The target was the acyl-coenzyme A thioesterase THEM4 from Actinomycetes, or possibly a single domain of it. Its binding site was a mostly helical, largely hydrophobic surface with contributions from strands and loops.

Target sequence: MAEHTFDNRHIGAPGITHGGAVATVIDDLYGFLLCLVGTPAVTRQLTVDYRAPVLIGVPYRMEARVTNQEGRKLFLAASLTDRDGSLVGTSTAVFLTVGVDHFTRGTQ

Starting nanobody (VHH) sequence: EVQLVESGGGLVQPGRSLTLSCAASGFPVSDNVMGWYRQAPGKQRELVAAIFRGHTYYADSVKGRFTISRDNAKNSIYLQMNSLRPEDTALYYCAAFEGGGLLNYWGQGTQVTVSS

Co-folded model of the target and the binder:
């Protein structure tokens, strides 16, 4: 059975970022935020609303914040804007906090 | 074995520039959250700048003056500090956060002193 084989030549317009890549970048932003505020957590749910094409090679402003916490659930929101301030995407997420013993200092 | 070694600190006059370096071994800087922290005498350690996969963060007190960068080939991060002020005087630490911050590594620090 030879159905369909899609490759990169069949997907996307030149210069436009794949929607999955945008989602990956947003998930990385959430992880970055939570790491910096000292709250290790893993992604449970990620929702992305794509409002405009994200162009390859163009800088975008990204902002994320924790909007709520219910036990181990952290609720997050993010926005993606172009240099003119126009909204090109939004996201919400649920992360689950992880508890482990860890050391805050490392050397040789 | 994970190791972070800071360098580039020193005594400089206000308004001058300084570049800090942090050489890492035992893990790739490209895969981890990397940051610069500072601690002035009698104050709590504070985050100055951080970098992860094209994302950067800067404390409000240093935005527009400091730039964090990464060189994956040299497995190093840098902090370019411009327009230095006396309040930037501190011990500057390089930090790495493995596994989303489950394992944290710190260098020994390099002293920056901004004084007339």
């Amino acid at each position: 059975m030879a159905e369909h084989t899609f490759d990169n030549r069949h997907i996307g317009a030149p210069g436009i970022t794949h929607g999955g890549a945008v989602a990956t970048v947003i998930d990385d932003l959430y992880g970055f935020l939570l790491c910096l505020v000292g709250t290790p957590a893993v992604t449970r749910q990620l929702t992305v609303d794509y409002r405009a094409p994200v162009l390859i090679g163009v800088p975008y402003r990204m902002e994320a914040r924790v909007t709520n916490q219910e036990g181990r659930k952290l609720f997050l929101a993010a926005s993606l804007t172009d240099r003119d301030g126009s909204l090109v995407g939004t996201s919400t997420a649920v992360f689950l906090t992880v508890g482990v013993d860890h050391f805050t200092r490392g050397t040789q | 074995e994970v190791q972070l070694v800071e360098s580039g600190g020193g005594l400089v006059q206000p308004g001058r520039s300084l570049t800090l370096s942090c050489a890492a071994s035992g893990f790739p800087v490209s895969d981890n959250v990397m940051g610069w922290y500072r601690q002035a005498p009698g104050k709590q350690r504070e985050l100055v700048a951080a970098i992860f996969r094209g994302h950067t963060y800067y404390a409000d007190s240093v935005k527009g003056r400091f730039t964090i960068s990464r060189d994956n080939a040299k497995n190093s991060i840098y902090l370019q500090m411009n327009s230095l002020r006396p309040e930037d005087t501190a011990l500057y630490y390089c930090a790495a956060f493995e596994g989303g911050g489950l394992l944290n590594y710190w260098g020994q620090g390099t002293q920056v002193t901004v004084s007339s």

All structures and changes in binding described here were computed, and none was checked by experiment. Residues were numbered sequentially along each chain, without an antibody numbering scheme.

In the starting complex, binder Val33 (CDR1), Leu47 (framework) and Ala50, Phe52, His55 and Tyr57 (CDR2) covered a helical patch formed by target Asp28, Leu29, Phe32, Cys35 and Leu36. Binder Arg53 formed a salt bridge with target Asp28. In CDR3, Phe97 met target Cys35, and Leu102 lay against target Pro40 and Val98. Each trial modified the best design so far, the incumbent, and was compared with it.

In trial 1, I51L gave a poorer predicted binder. Ile51 in CDR2 had only grazed target Phe32, and the variant could not be placed reliably on the target. So marginal a contact did not explain the cost of this conservative substitution.

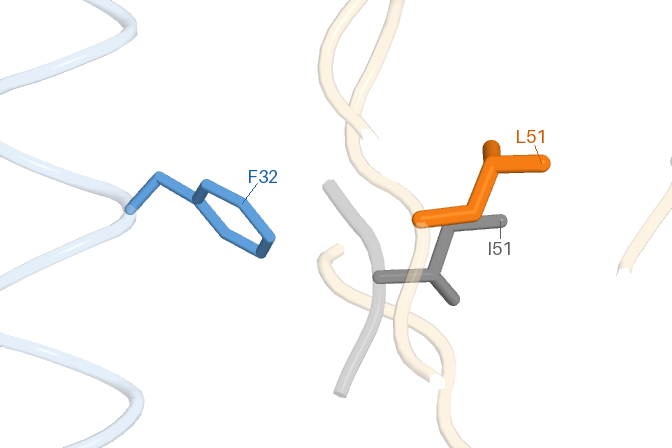
I51L is shown beside target Phe32, with the old side chain in gray, the new one in orange and the target residue in blue. In every panel, a dashed line is a polar contact in that particular model; the text goes by what most predictions agree on, which may be fewer bonds.

Trial 2, R53Y/L103F, lowered predicted affinity. Tyrosine could not supply the positive charge that binder Arg53 had paired with target Asp28, a plausible cause of the loss. Leu103 in CDR3 had only brushed target His102 and Phe103. The variant's binding geometry was uncertain, and the two effects were not separated.

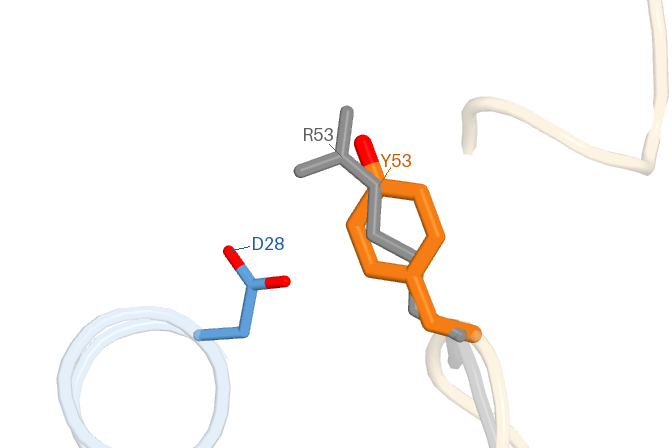
R53Y is shown with target Asp28, with the variant overlaid on the earlier pose.

The A50S/L103Y variant of trial 3 was predicted to bind far more weakly. Binder Ala50 had rested against target Phe32 and Leu36, nonpolar surroundings in which a serine hydroxyl might have lacked a partner. No dependable complex emerged, and the tyrosine at peripheral CDR3 position 103 may also have contributed.

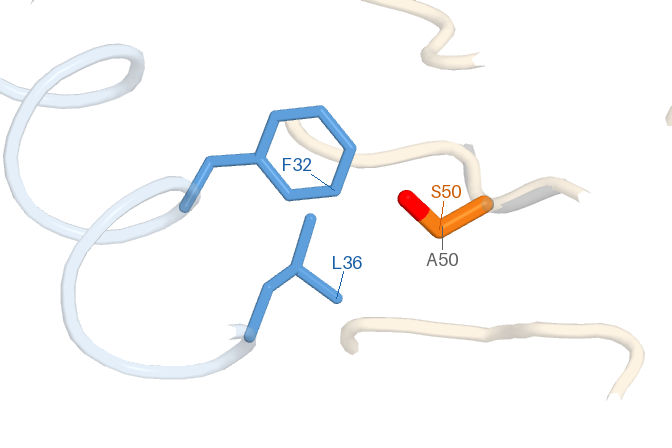
A50S is shown with target Phe32 and Leu36, superimposed on the earlier pose.

With I51W/Y57W in trial 4, predicted affinity was much lower. Binder Tyr57 had lain against target Phe32 and Leu36, whereas Ile51 had hardly reached the target. Two tryptophans may have overcrowded CDR2, although the modelled complex was too uncertain to show this.

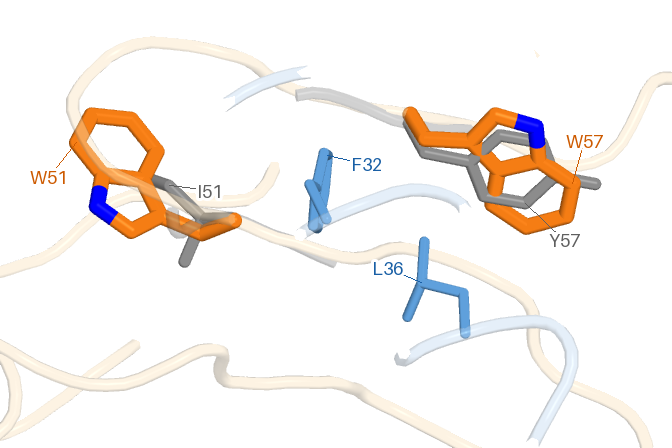
I51W/Y57W is shown with target Phe32 and Leu36, overlaid on the earlier pose.

Trial 5, Y57D/N104A, produced a much poorer predicted binder. A short acidic side chain replaced the ring that had covered target Phe32 and Leu36, and CDR3 lost an amide that had skimmed target His102 and Thr104. The variant had no well-defined placement, and the loss could not be assigned to either substitution.

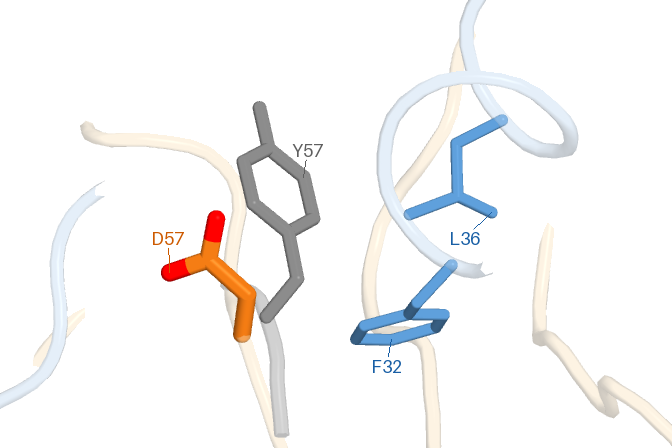
Y57D is shown with target Phe32 and Leu36, superimposed on the earlier pose.

In trial 6, H55N/Y105R sharply reduced predicted affinity. Binder His55 had hydrogen-bonded to the backbone of target Val25 while nestling against Asp28, Leu29, Phe32 and Met62. Tyr105 in CDR3 had scarcely touched target Gly106. Asparagine retained hydrogen-bonding groups but may have filled the histidine's space poorly; its contacts could not be established.

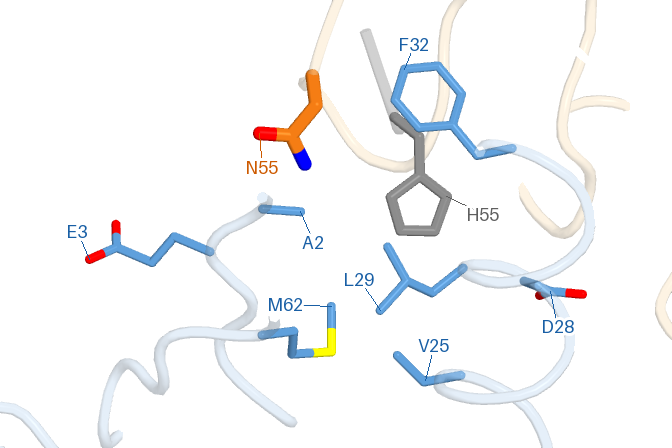
H55N is shown among target residues including Val25, Asp28, Leu29, Phe32 and Met62.

T56V/G101E, in trial 7, was predicted to bind much more weakly. Thr56 in CDR2 had grazed target Phe32, and Gly101 in CDR3 had lightly touched target Cys35, Pro40 and His102. No reliable model resulted, but replacing glycine could have restricted the loop or pushed a charge toward nonpolar surface.

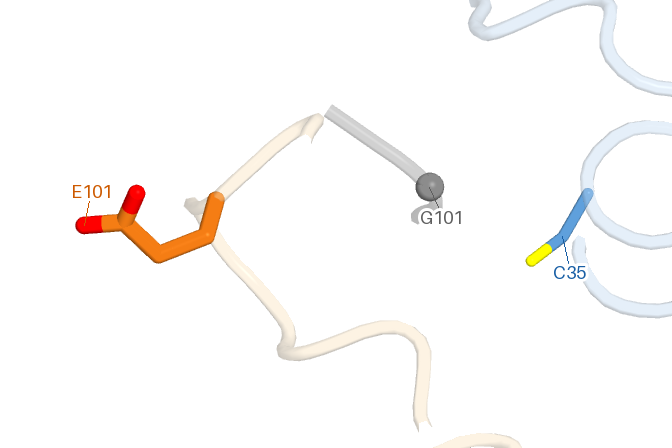
G101E is shown with target Cys35, overlaid on the earlier pose.

Trial 8, G101V/N104H, gave a far poorer predicted binder. Both original CDR3 residues had made only glancing contacts, including with target His102, and the new contacts were unresolved. A branched valine may have disfavored a backbone shape available to glycine, though its effect was not isolated.

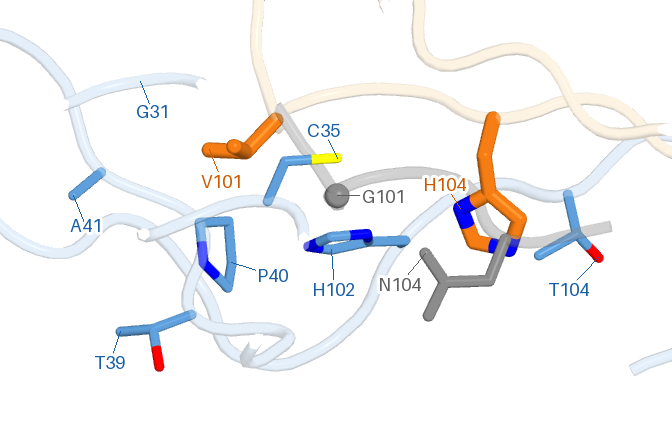
G101V/N104H is shown with target residues including Cys35, Pro40, His102 and Thr104.

For F52W/Y57D in trial 9, predicted affinity was far lower. Binder Phe52 had pressed against target Asp28 and Phe32, and Tyr57 against target Phe32 and Leu36. Enlarging one ring while removing the other may have spoiled the fit around this patch, but the variant's orientation remained unsettled.

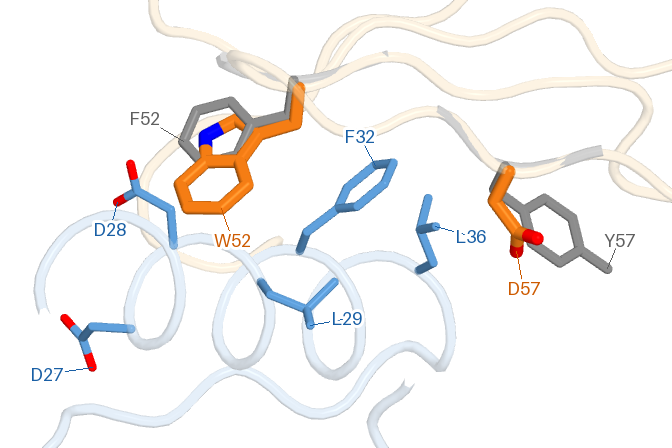
F52W/Y57D is shown with target Asp27, Asp28, Leu29, Phe32 and Leu36, superimposed on the earlier pose.

The R53L/G101M variant of trial 10 was predicted to bind more weakly. Leucine could not preserve the salt bridge to target Asp28, and methionine added bulk where glycine had approached target Cys35 and Pro40. Either could have mattered, and no trustworthy structure was available to distinguish them.

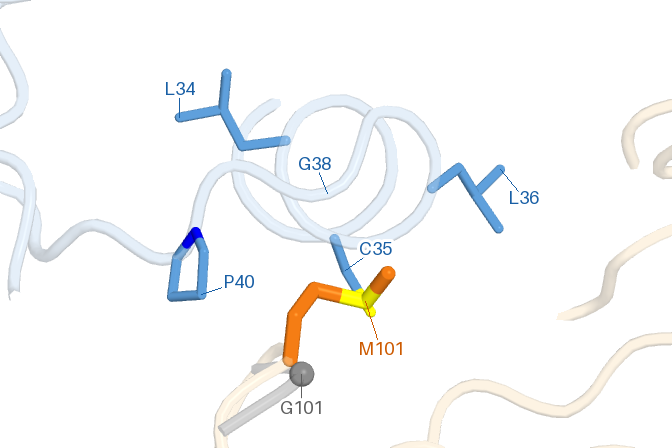
G101M is shown with target Leu34, Cys35, Leu36, Gly38 and Pro40, overlaid on the earlier pose.

In trial 11, V33W/G101Y made a much poorer predicted binder. Val33 in CDR1 had fitted against target Phe32 and Cys35, and binder Gly101 had also bordered that cysteine. Two large rings may have exceeded the available room, although the variant could not be positioned with confidence.

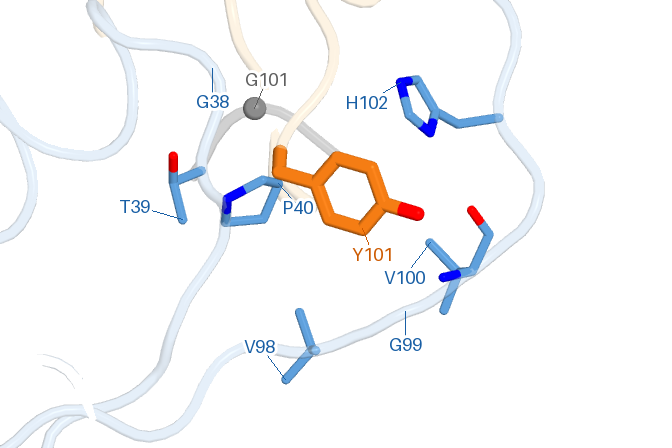
G101Y is shown with target residues including Pro40, Val98 and His102, superimposed on the earlier pose.

Trial 12, H55A/N104H, lowered predicted affinity. Alanine removed the imidazole that had sat among target Val25, Asp28, Leu29, Phe32 and Met62, while binder position 104 lay at the fringe near target His102. The new interface was uncertain, but the result was consistent with a useful role for binder His55.

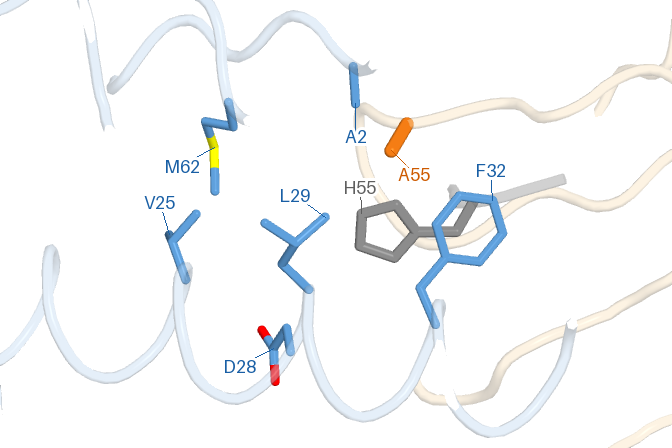
H55A is shown with target Ala2, Val25, Asp28, Leu29, Phe32 and Met62.

In trial 13, T56L gave a better predicted binder. Binder Thr56 had only brushed target Phe32; leucine kept that contact and also reached lightly to target Met1 and Ala2. The longer nonpolar side chain may have covered a little more surface, though such faint contacts offered a limited explanation. This variant became the incumbent.

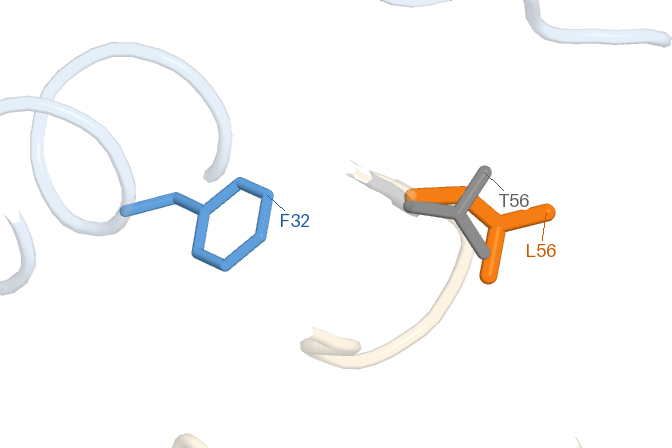
T56L is shown with target Phe32, with the old binder overlaid on the new pose.

With G54N/H55Y in trial 14, predicted affinity was much lower. In the incumbent, His55 had hydrogen-bonded to the backbones of target Val25 and Leu29, and neighboring Gly54 had grazed target Glu3 and His4. The longer tyrosine probably could not reproduce the histidine's geometry. However, the complex was poorly defined, and asparagine may have shared responsibility.

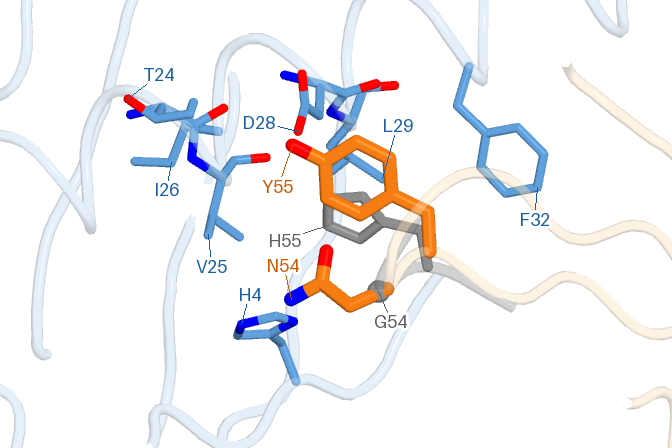
G54N/H55Y is shown with target residues including His4, Val25, Leu29 and Phe32, superimposed on the earlier pose.

G54I/Y57D, in trial 15, was predicted to bind more tightly. Binder Ile54 packed against target His4 and Val25, where glycine had offered almost no contact, and Asp57 still met target Phe32 and Leu36. Binder Leu47 lost its contact with target Leu36, as did binder His55 with target Met62. The new isoleucine packing plausibly outweighed these losses, but neither substitution was tested alone. Y57D had also appeared in two much poorer predicted binders, suggesting that its partners or background mattered. Both substitutions joined T56L in the incumbent.

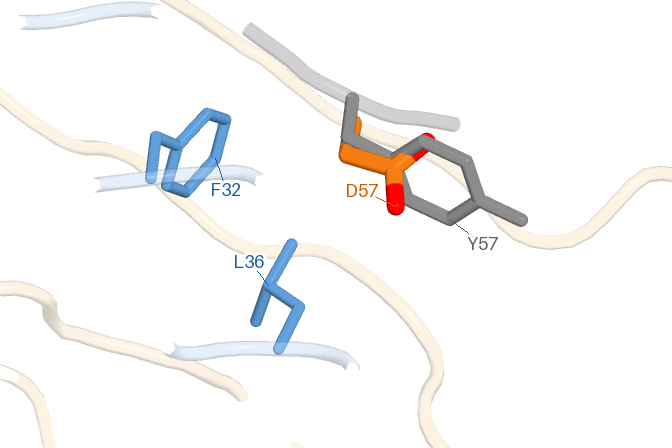
Y57D is shown with target Phe32 and Leu36.

Trial 16, F97M/G100E, greatly reduced predicted affinity. In CDR3, Phe97 had rested on target Cys35, and Gly100 had skimmed target Cys35 and Pro40. Trading a rigid ring for a flexible chain and a glycine for a charged residue may have disturbed the loop's fit. No reliable arrangement was obtained for the variant.

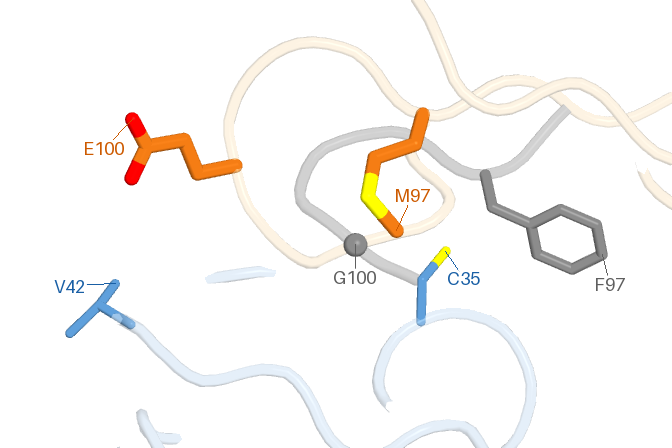
F97M/G100E is shown with target Cys35 and Val42.

For L56T/E98L in trial 17, predicted affinity was higher. The restored binder Thr56 stayed in light contact with target Ala2 and Phe32 but no longer reached Met1. Neither glutamate nor leucine at CDR3 position 98 contacted the target consistently, so the contacts did not explain the gain. Because leucine had earlier been favored at position 56, E98L was the likelier contributor, perhaps through loop conformation, but the background had since changed. This variant became the incumbent.

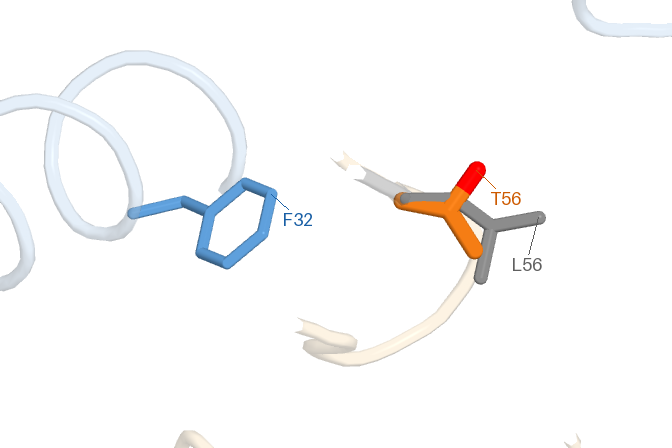
L56T is shown with target Phe32.

The best design overall came from trial 17 and differed from the start by G54I/Y57D/E98L, with T56L having been reversed. It was predicted to bind far more tightly than the starting nanobody, and its interface was modelled with confidence.

Final sequence: EVQLVESGGGLVQPGRSLTLSCAASGFPVSDNVMGWYRQAPGKQRELVAAIFRIHTDYADSVKGRFTISRDNAKNSIYLQMNSLRPEDTALYYCAAFLGGGLLNYWGQGTQVTVSS

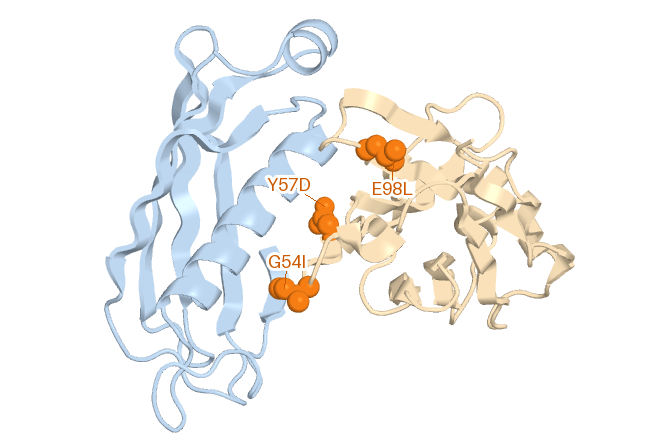
The final complex is shown with the target in pale blue, the binder in pale orange and the G54I/Y57D/E98L side chains as orange spheres.

Taken together, the predictions favored a binder that covered the helical patch around target Phe32 with closely fitted side chains: compact, nonpolar Val33 and Ala50, and aromatic Phe52. They favored histidine at binder position 55, combining packing with a hydrogen bond to the target Val25 backbone, and an aliphatic residue at position 54 reaching target His4 and Val25. Binder Arg53 remained beside target Asp28, although the final model showed packing there rather than a salt bridge. In CDR3, aromatic Phe97 covered target Cys35, and hydrophobic Leu102 engaged target Pro40, Val98, Gly99 and Phe103. Binder position 57 did not require a ring when Ile54 was present, and leucine was accommodated at position 98 without steady target contact.

The predictions disfavored variants that replaced binder Arg53, His55 or Phe97, put serine at position 50, placed tryptophan at positions 33, 52 or 57, or added side chains to Gly100 or Gly101. These cautions rested on paired substitutions and were therefore tentative for any one position. Only the preference for isoleucine over leucine at binder position 51 came from an isolated loss in predicted affinity.